Changing a nanobody at the surface of an ankyrin repeat protein

The target is an ankyrin repeat domain-containing protein from Actinomycetes, and the chain shown may be just one domain of it.

Target sequence: MTNTDIDRETLRELADEGNEVALERLADMADAAGDLGELSELLDEGCMHAGFLLTRRAVANGDLRELQQISDAGYDEAGSELNRLLEAPAGGHEGPGSDRLP

The binder is a nanobody of 120 residues, numbered sequentially along the chain rather than by an antibody scheme.

Starting design: QVQLQESGGGLVQAGGSLRLSCAASGRTDIITNIAWFRQTPGKEREFVAAINWSGGSTLYADSVKGRLTISRGNAKNTVSLQMNVLKPDDTAVYYCAALRFASGAIIFYWGQGTQVTVSS

In silico complex, binder last:
Amino acid sequence: MTNTDIDRETLRELADEGNEVALERLADMADAAGDLGELSELLDEGCMHAGFLLTRRAVANGDLRELQQISDAGYDEAGSELNRLLEAPAGGHEGPGSDRLP
Amino acid sequence: QVQLQESGGGLVQAGGSLRLSCAASGRTDIITNIAWFRQTPGKEREFVAAINWSGGSTLYADSVKGRLTISRGNAKNTVSLQMNVLKPDDTAVYYCAALRFASGAIIFYWGQGTQVTVSS
């Protein structure tokens, strides 16, 4: 008998029955495959882990529009991250062109 | 590391249009996004619009959707903000910013700002 990995079809059946661990494993498989469409579908099904993975990718890519879209799909931490990232520093003319950390 | 020059500000009647431009120079290879912010006296700078430097995806503040359009400019390393149907509430100093995503933080490089004044 081989070591068992639960195959994708079995995970999908478990996820359809409401098993959150199965949803998370499907999200990990989608992330490993680079399948952003499936990650988005899993988020729409309530998988918050898919939201986390999508958000991590959007931040790595600097994709602000994607962060808004992930937030709109129900993953509020993406919206919080977007707002934090776009928080303008209090500033006058003395800040142009400079790094905030020397 | 990154220098920005804004242009195109001025005085315009309500309902009119302006086109702002932002030219980036220096280490443009580190830019992740170009964004526009605006500021009125006594208030914090507020986000207006951003464009991803490589992929071109855009984001707009709700207050400007449908009236302002951010896009690549005609010249290399430039970004434009087309401003239509301007309202007196759009009066502000508009700042171009280059955003660099680095190790879990954003570094901002700011231009000097350009005044936009919309008369009623």
């Amino acid at each position: 008998m081989t070591n068992t990995d639960i195959d994708r079809e079995t995970l999908r059946e478990l996820a359809d029955e409401g098993n959150e661990v199965a949803l998370e494993r499907l999200a990990d498989m989608a992330d490993a495959a680079g399948d952003l469409g499936e990650l988005s579908e899993l988020l729409d099904e309530g998988c918050m882990h898919a939201g986390f993975l999508l958000t991590r990718r959007a931040v790595a890519n600097g994709d602000l529009r994607e962060l808004q879209q992930i937030s709109d799909a129900g993953y509020d931490e993406a919206g919080s991250e977007l707002n934090r990232l776009l928080e303008a520093p209090a500033g006058g003319h003395e800040g142009p062109g400079s790094d905030r950390l020397p | 590391q990154v220098q920005l020059q804004e242009s195109g500000g001025g005085l315009v009647q309500a309902g009119g249009s302006l086109r702002l431009s932002c030219a980036a120079s220096g280490r443009t290879d580190i830019i992740t996004n170009i964004a526009w912010f605006r500021q009125t006296p006594g208030k914090e700078r507020e986000f207006v619009a951003a464009i991803n430097w490589s992929g071109g995806s855009t984001l707009y503040a709700d207050s400007v959707k449908g009236r302002l359009t951010i896009s690549r400019g005609n010249a290399k390393n430039t970004v434009s903000l087309q401003m239509n149907v301007l309202k007196p509430d759009d009066t502000a100093v508009y700042y171009c910013a280059a955003l660099r995503f680095a190790s879990g933080a954003i570094i901002f490089y700011w231009g000097q700002g350009t005044q936009v004044t919309v008369s009623s």

The site on the target has two stretches. One includes helical Val59, Ala60, Asn61, Leu64, Arg65 and Gln68, with Gly62 in a loop. The other includes helical Leu82, Arg84, Leu85 and Leu86, followed by loop residues Glu87, Ala88 and Pro89. The nanobody meets this surface with its three binding loops, CDR1, CDR2 and CDR3, and part of its framework.

All structures and binding effects here are computed, and however plausible, none has been measured. Each variant makes one change to the binder and is compared with the best design so far.

When Asn33→Asp is applied in CDR1, binding should stay about the same. Asn33 hydrogen-bonds to the backbone of target Gly62 and packs against target Leu64, whereas Asp only grazes Leu64. The pose shifts: binder Thr32, Asn52 and Ser57 lose contacts, while binder Phe101 and Phe108 gain some. These may offset each other, and the change is not kept.

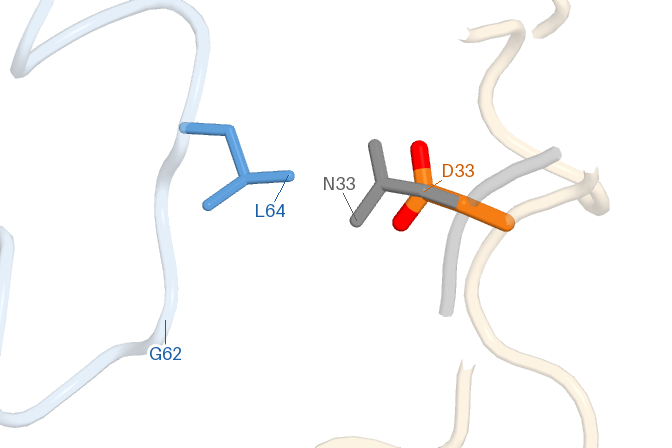
Asn33→Asp beside target Gly62 and Leu64, with the old side chain gray, the new one orange and target residues blue. Dashes in these pictures mark polar contacts in a single prediction; some don't hold up in repeat predictions, and the text doesn't count them.

For this binder, Ser57→Ala in CDR2 is predicted to be binding-neutral. Removing the hydroxyl removes a hydrogen bond to target Asp63, though Ala still rests against target Arg65. Binder Asn52 also loses its bond to the backbone of target Gly62. Neither bond seems essential in this pose, and Ser stays.

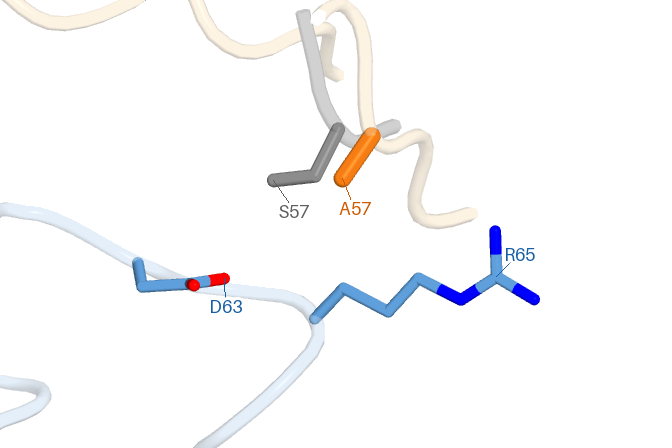
Ser57→Ala with target Asp63 and Arg65.

Thr32→His, in CDR1, has little computed effect on binding. Thr packs against target Gly62, while the larger His only brushes that residue and Asn61. Binder Phe37 leaves target Ala88, and binder Ser57 loses its bond to target Asp63. These contacts appear to matter little, and the starting design stands.

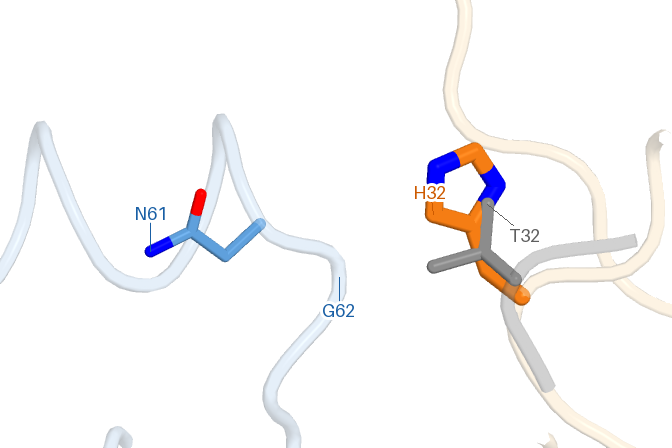
Thr32→His with target Asn61 and Gly62.

Where Phe101→His is made in CDR3, the binder's predicted affinity slips. Phe lies against target Val59, Gly62 and Leu64, a largely nonpolar patch. His keeps a ring but is smaller and more polar, which probably suits the patch less well. The variant has no reliable pose in which to check this.

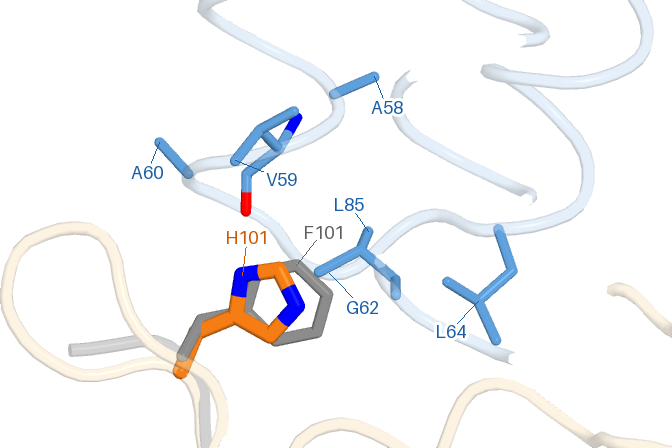
Phe101→His among target Ala58, Val59, Ala60, Gly62, Leu64 and Leu85.

Under Phe101→Asn, expected affinity for the target goes down. A short polar amide replaces the ring that covers the same patch, and the complex cannot be placed with confidence. Together, the two variants suggest that this position needs a broad hydrophobic surface. Phe101 stays.

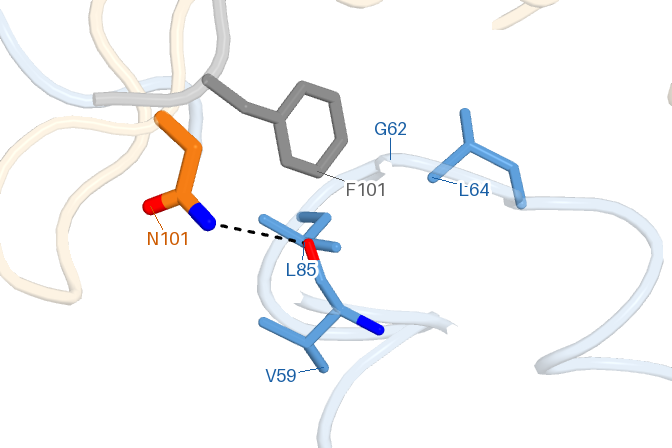
Phe101→Asn with target Val59, Gly62, Leu64 and Leu85.

When Asn33→Ile is applied, binding should weaken greatly. Ile might seem a natural partner for target Leu64, but it cannot make Asn's hydrogen bond to target Gly62, and no dependable pose emerges. Asp also loses that bond and is tolerated, so the likelier trouble is Ile's nonpolar character or its branching close to the backbone.

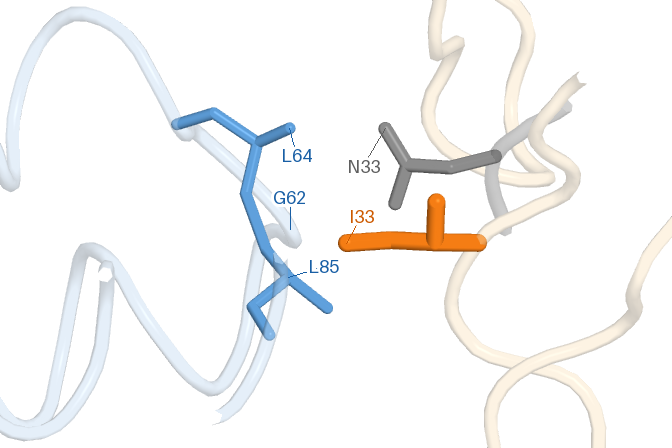
Asn33→Ile with target Gly62, Leu64 and Leu85.

For this binder, Asn52→Tyr in CDR2 is predicted to hinder binding. Asn52 hydrogen-bonds to the backbone of target Gly62, and with Tyr the binding arrangement becomes uncertain. Earlier variants lose this bond at little cost, so the bulk of the ring may be the greater problem. Asn52 is retained.

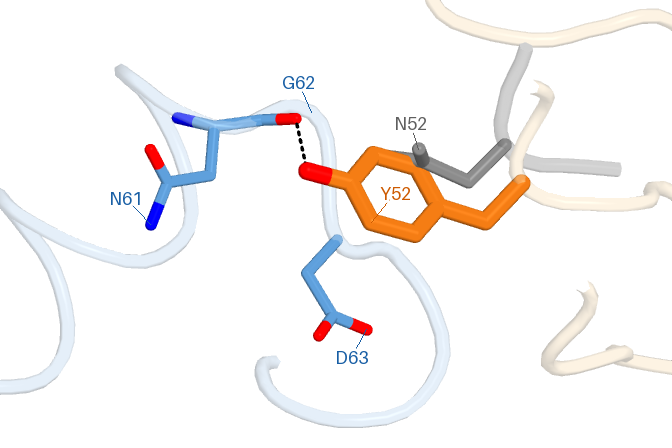
Asn52→Tyr with target Asn61, Gly62 and Asp63.

Ile106→Phe, in CDR3, is favorable for modelled binding. Ile packs only against target Leu85, whereas Phe also reaches target Gly62 and Leu64, spanning both stretches of the site. The pose shifts, and binder Phe101 gains target Ala60 and Asn61. Binder Thr32 loses its packing, and Asn33 loses its hydrogen bond and most of its contact with Leu64. Wider hydrophobic coverage plausibly outweighs these losses. This becomes the best design so far, and Phe106 is carried forward.

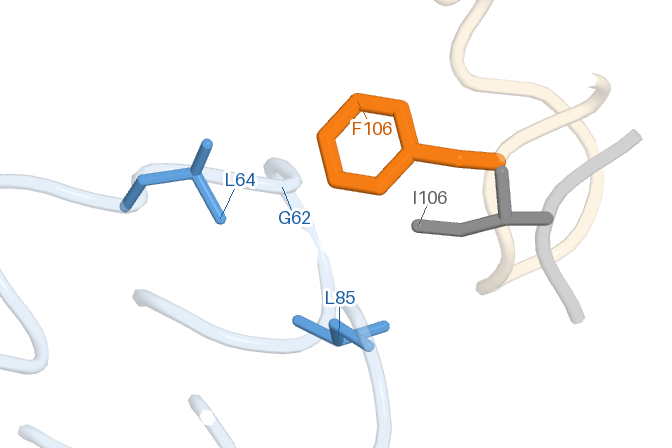
Ile106→Phe with target Gly62, Leu64 and Leu85.

Where Arg100→Pro is made in CDR3, predicted affinity falls sharply. Neither residue holds a steady contact with the target, so direct contacts do not explain the result. The pose does shift. Proline restricts the backbone and lacks an amide hydrogen, so it may distort the loop that presents binder Phe101 and Phe106. Arg100 stays.

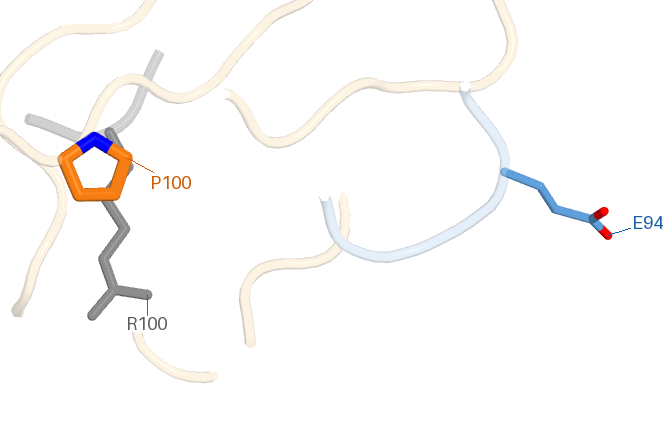
Arg100→Pro with target Glu94.

Under Asn33→Val, computed affinity goes down steeply. By now Asn33 only grazes target Leu64, yet replacing it leaves no trustworthy pose. Val, like Ile, is nonpolar and branches at its first side-chain carbon, which strengthens the inference that such residues fit poorly here. A position with few contacts is not necessarily free to vary.

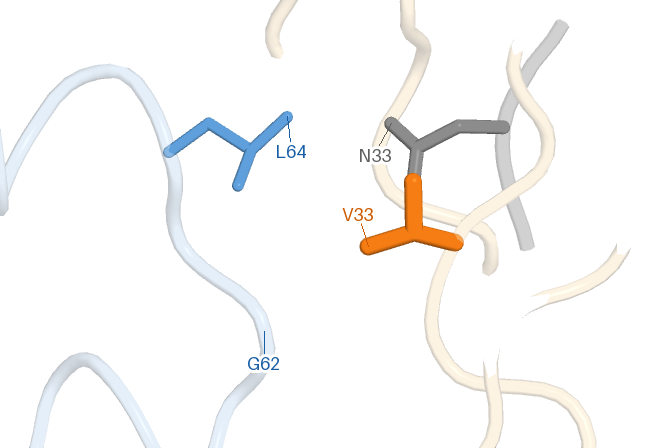
Asn33→Val with target Gly62 and Leu64.

When Phe108→Asn is applied in CDR3, binding should become much weaker. Phe packs against target Leu86 and Pro89, while Asn makes only glancing contact with target Pro89 and Ser98. In the shifted pose, binder Phe101 loses target Asn61 and Gly62. Binder Asn33 and Asn52 recover their hydrogen bonds to Gly62, but these apparently cannot make up for the lost packing. Phe108 stays.

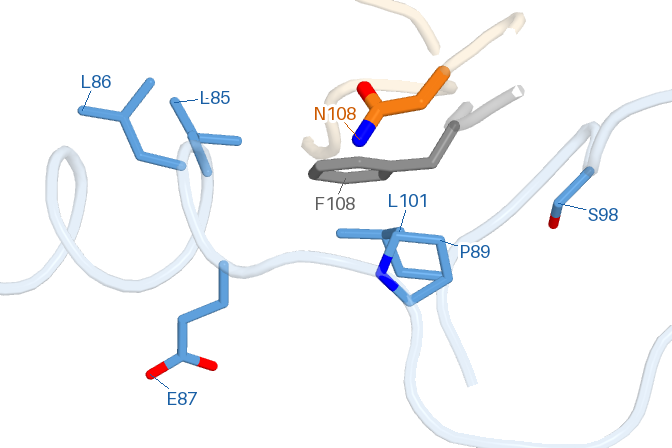
Phe108→Asn with target Leu85, Leu86, Glu87, Pro89, Ser98 and Leu101.

For this binder, Asn33→Glu is predicted to help binding. Where Asn scarcely meets target Leu64, the longer Glu packs against it and forms a salt bridge with target Arg65. As the pose shifts, CDR2 also engages Arg65, through hydrogen bonds from the backbone of Ala50 and from both the backbone and side chain of Ser57. Binder Phe106 gives up target Gly62.

Asp carries the same charge but makes no such bridge in the starting design. Glu's extra carbon may supply the reach, although Phe106 also differs between the two comparisons. The design with Glu33 and Phe106 is now the best design so far.

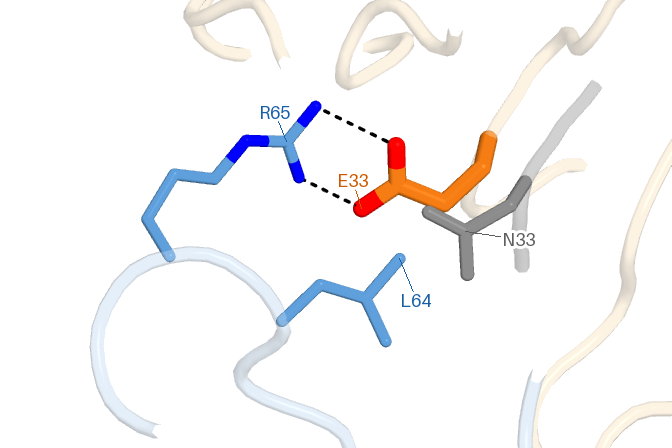
Asn33→Glu with target Leu64 and Arg65.

Phe108→Leu is strongly unfavorable for predicted binding. In the current pose, Phe lies against target Leu86, Ala88 and Pro89, and the Leu variant yields no convincing complex. Since Leu is also hydrophobic, that property alone seems insufficient. A broad, flat ring, which can stack against proline, probably fits this surface better, and Phe108 is kept.

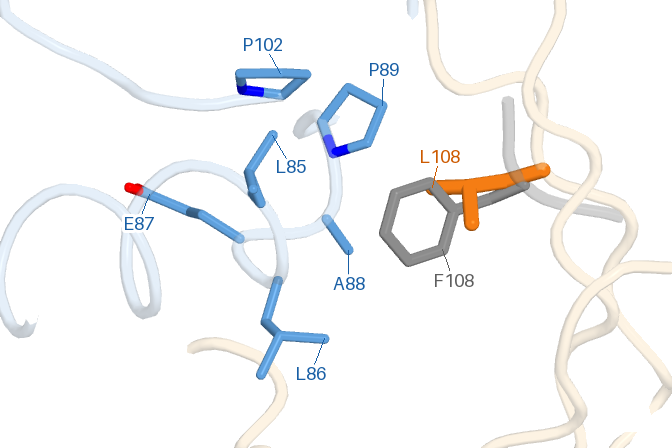
Phe108→Leu laid onto the earlier design's pose, with target Leu85, Leu86, Glu87, Ala88, Pro89 and Pro102.

Where Leu59→Tyr is made in CDR2, the binder's expected affinity drops heavily. Leu packs against target Leu64 and Gln68. Tyr leaves Leu64, hydrogen-bonds to Gln68 and packs against it, Leu82 and Leu86. Meanwhile, target Arg65 loses its salt bridge with binder Glu33 and its bonds to the backbones of binder Ala50 and Ser57. The new local contacts seem a poor trade for that network, and the change is dropped.

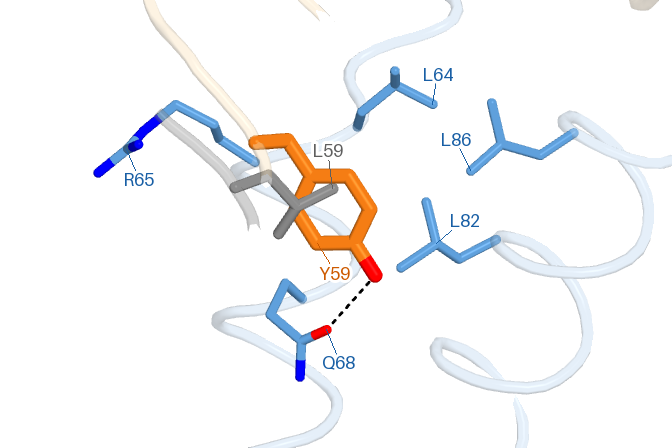
Leu59→Tyr with target Leu64, Arg65, Gln68, Leu82 and Leu86.

Under Leu59→Trp, modelled affinity goes down by a wide margin. A still larger ring replaces the Leu that sits against target Leu64 and Gln68, and no pose can be assigned with confidence. Both aromatic variants are consistent with limited room beside the Arg65 network, so Leu59 stays.

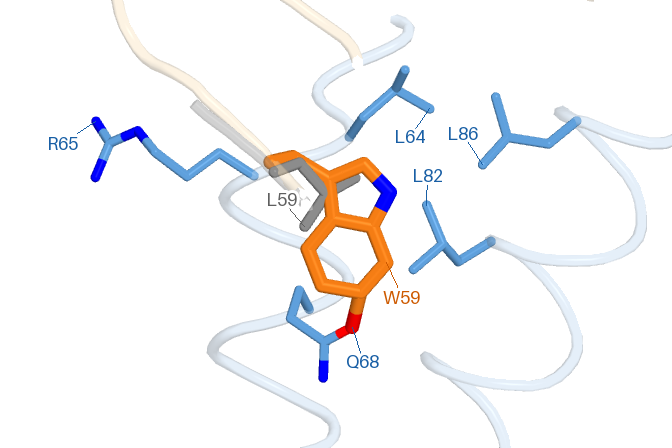
Leu59→Trp with target Leu64, Arg65, Gln68, Leu82 and Leu86.

When Glu33→Gln is applied, binding should weaken substantially. Gln is nearly the same size and still packs against target Leu64, but it is uncharged. The salt bridge to target Arg65 disappears, along with the hydrogen bonds from binder Ala50 and Ser57. The shifted pose pairs binder Arg45 with target Glu94 and returns binder Phe106 to target Gly62, without restoring the result. This close comparison points to the negative charge as what holds the network together. Glu33 stays.

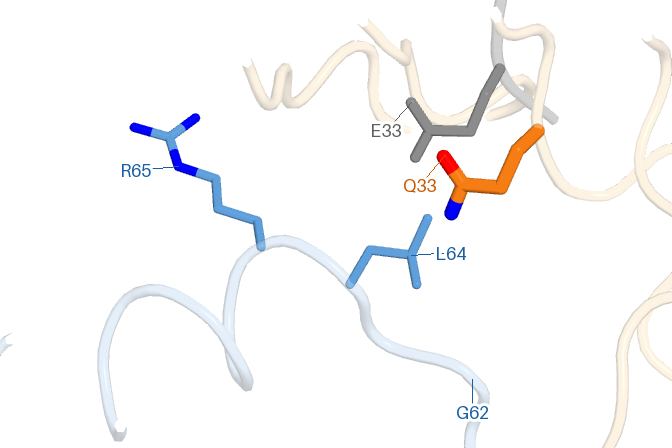
Glu33→Gln with target Gly62, Leu64 and Arg65.

For this binder, Thr58→Leu in CDR2 is expected to be binding-neutral. Thr58 hydrogen-bonds to target Arg65 through its own backbone, and Leu keeps that bond. A backbone contact can survive a new side chain, which likely explains the tolerance. The change is not adopted.

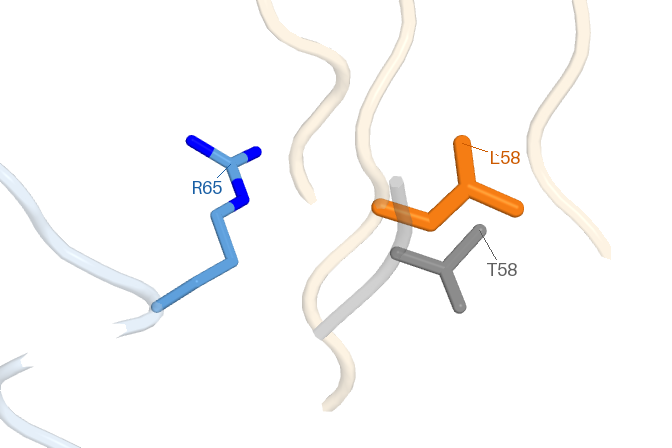
Thr58→Leu with target Arg65.

Ala50→Gln, in CDR2, is highly unfavorable for computed binding. Ala50 also bonds to target Arg65 through its backbone, yet with Gln there is no credible pose. The longer side chain may crowd the space around Arg65 or disturb the nanobody's own packing. A backbone contact can still depend on the side chain's size, and Ala50 stays.

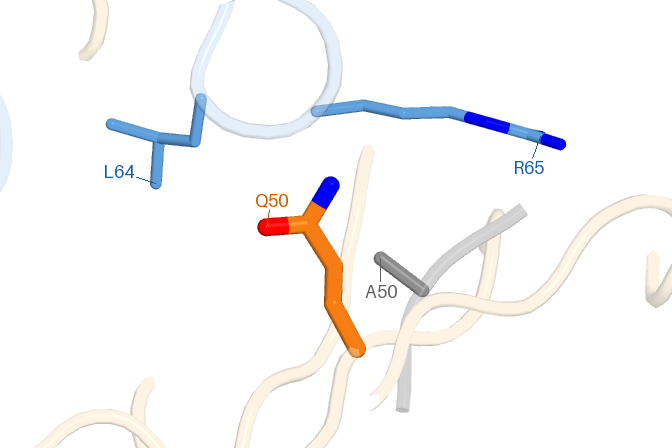
Ala50→Gln with target Leu64 and Arg65.

Where Thr58→Ile is made, predicted affinity is roughly preserved. The backbone bond to target Arg65 fades to a slight touch, while binder Phe106 regains target Gly62 and binder Gln112 packs against target Gly97. That bond thus seems less important than the salt bridge. With no clear gain, Thr58 is retained.

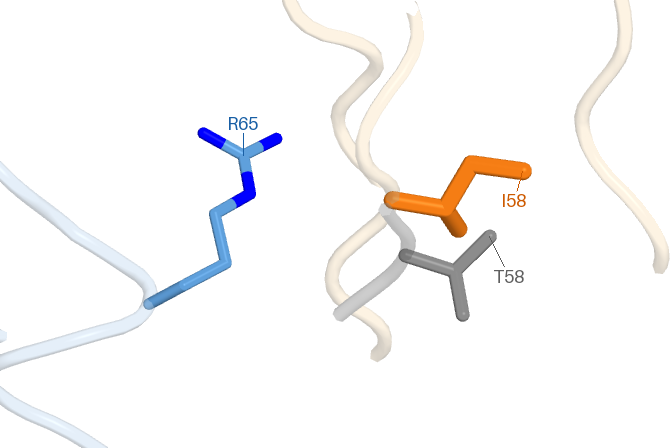
Thr58→Ile with target Arg65.

The best design overall carries Ile106→Phe and Asn33→Glu. It is predicted to bind far better than the starting design, with moderate confidence in the modelled interface.

Final design: QVQLQESGGGLVQAGGSLRLSCAASGRTDIITEIAWFRQTPGKEREFVAAINWSGGSTLYADSVKGRLTISRGNAKNTVSLQMNVLKPDDTAVYYCAALRFASGAFIFYWGQGTQVTVSS

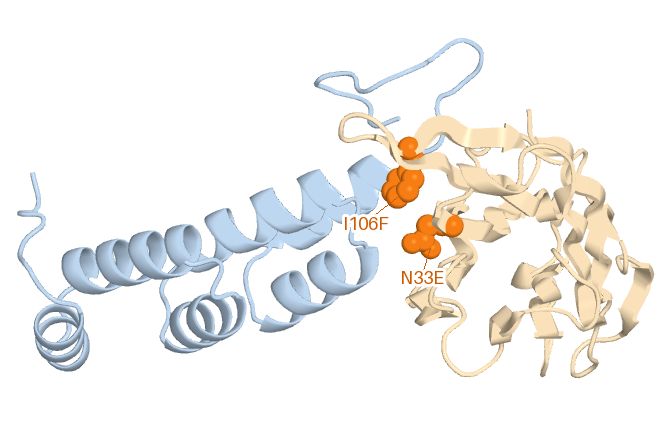
The whole final complex, with the target pale blue, the binder pale orange and the side chains that differ from the start as orange spheres.

The predictions favor a binder that surrounds target Arg65 and covers the nonpolar surface beside it. Binder position 33 is best served by Glu, which pairs with Arg65 while packing against target Leu64. Binder Ala50, Ser57 and Thr58 add hydrogen bonds to Arg65, with a small side chain preferred at 50 and some freedom at 58. Leu at binder position 59 fits against target Leu64 and Gln68.

In CDR3, the predictions favor Phe at three positions: 101 against target Ala60, Asn61 and Gly62, 106 across target Leu64 and Leu85, and 108 over target Leu86, Ala88 and Pro89. Framework Phe47 and Trp110 also touch target Leu86 and Ala88, respectively, though no variant tests them. On the binder, the predictions advise against Ile, Val or uncharged Gln at 33, larger residues such as Gln at 50 or Tyr at 52, large rings at 59, proline at 100, and smaller or more polar replacements for the rings at 101 and 108.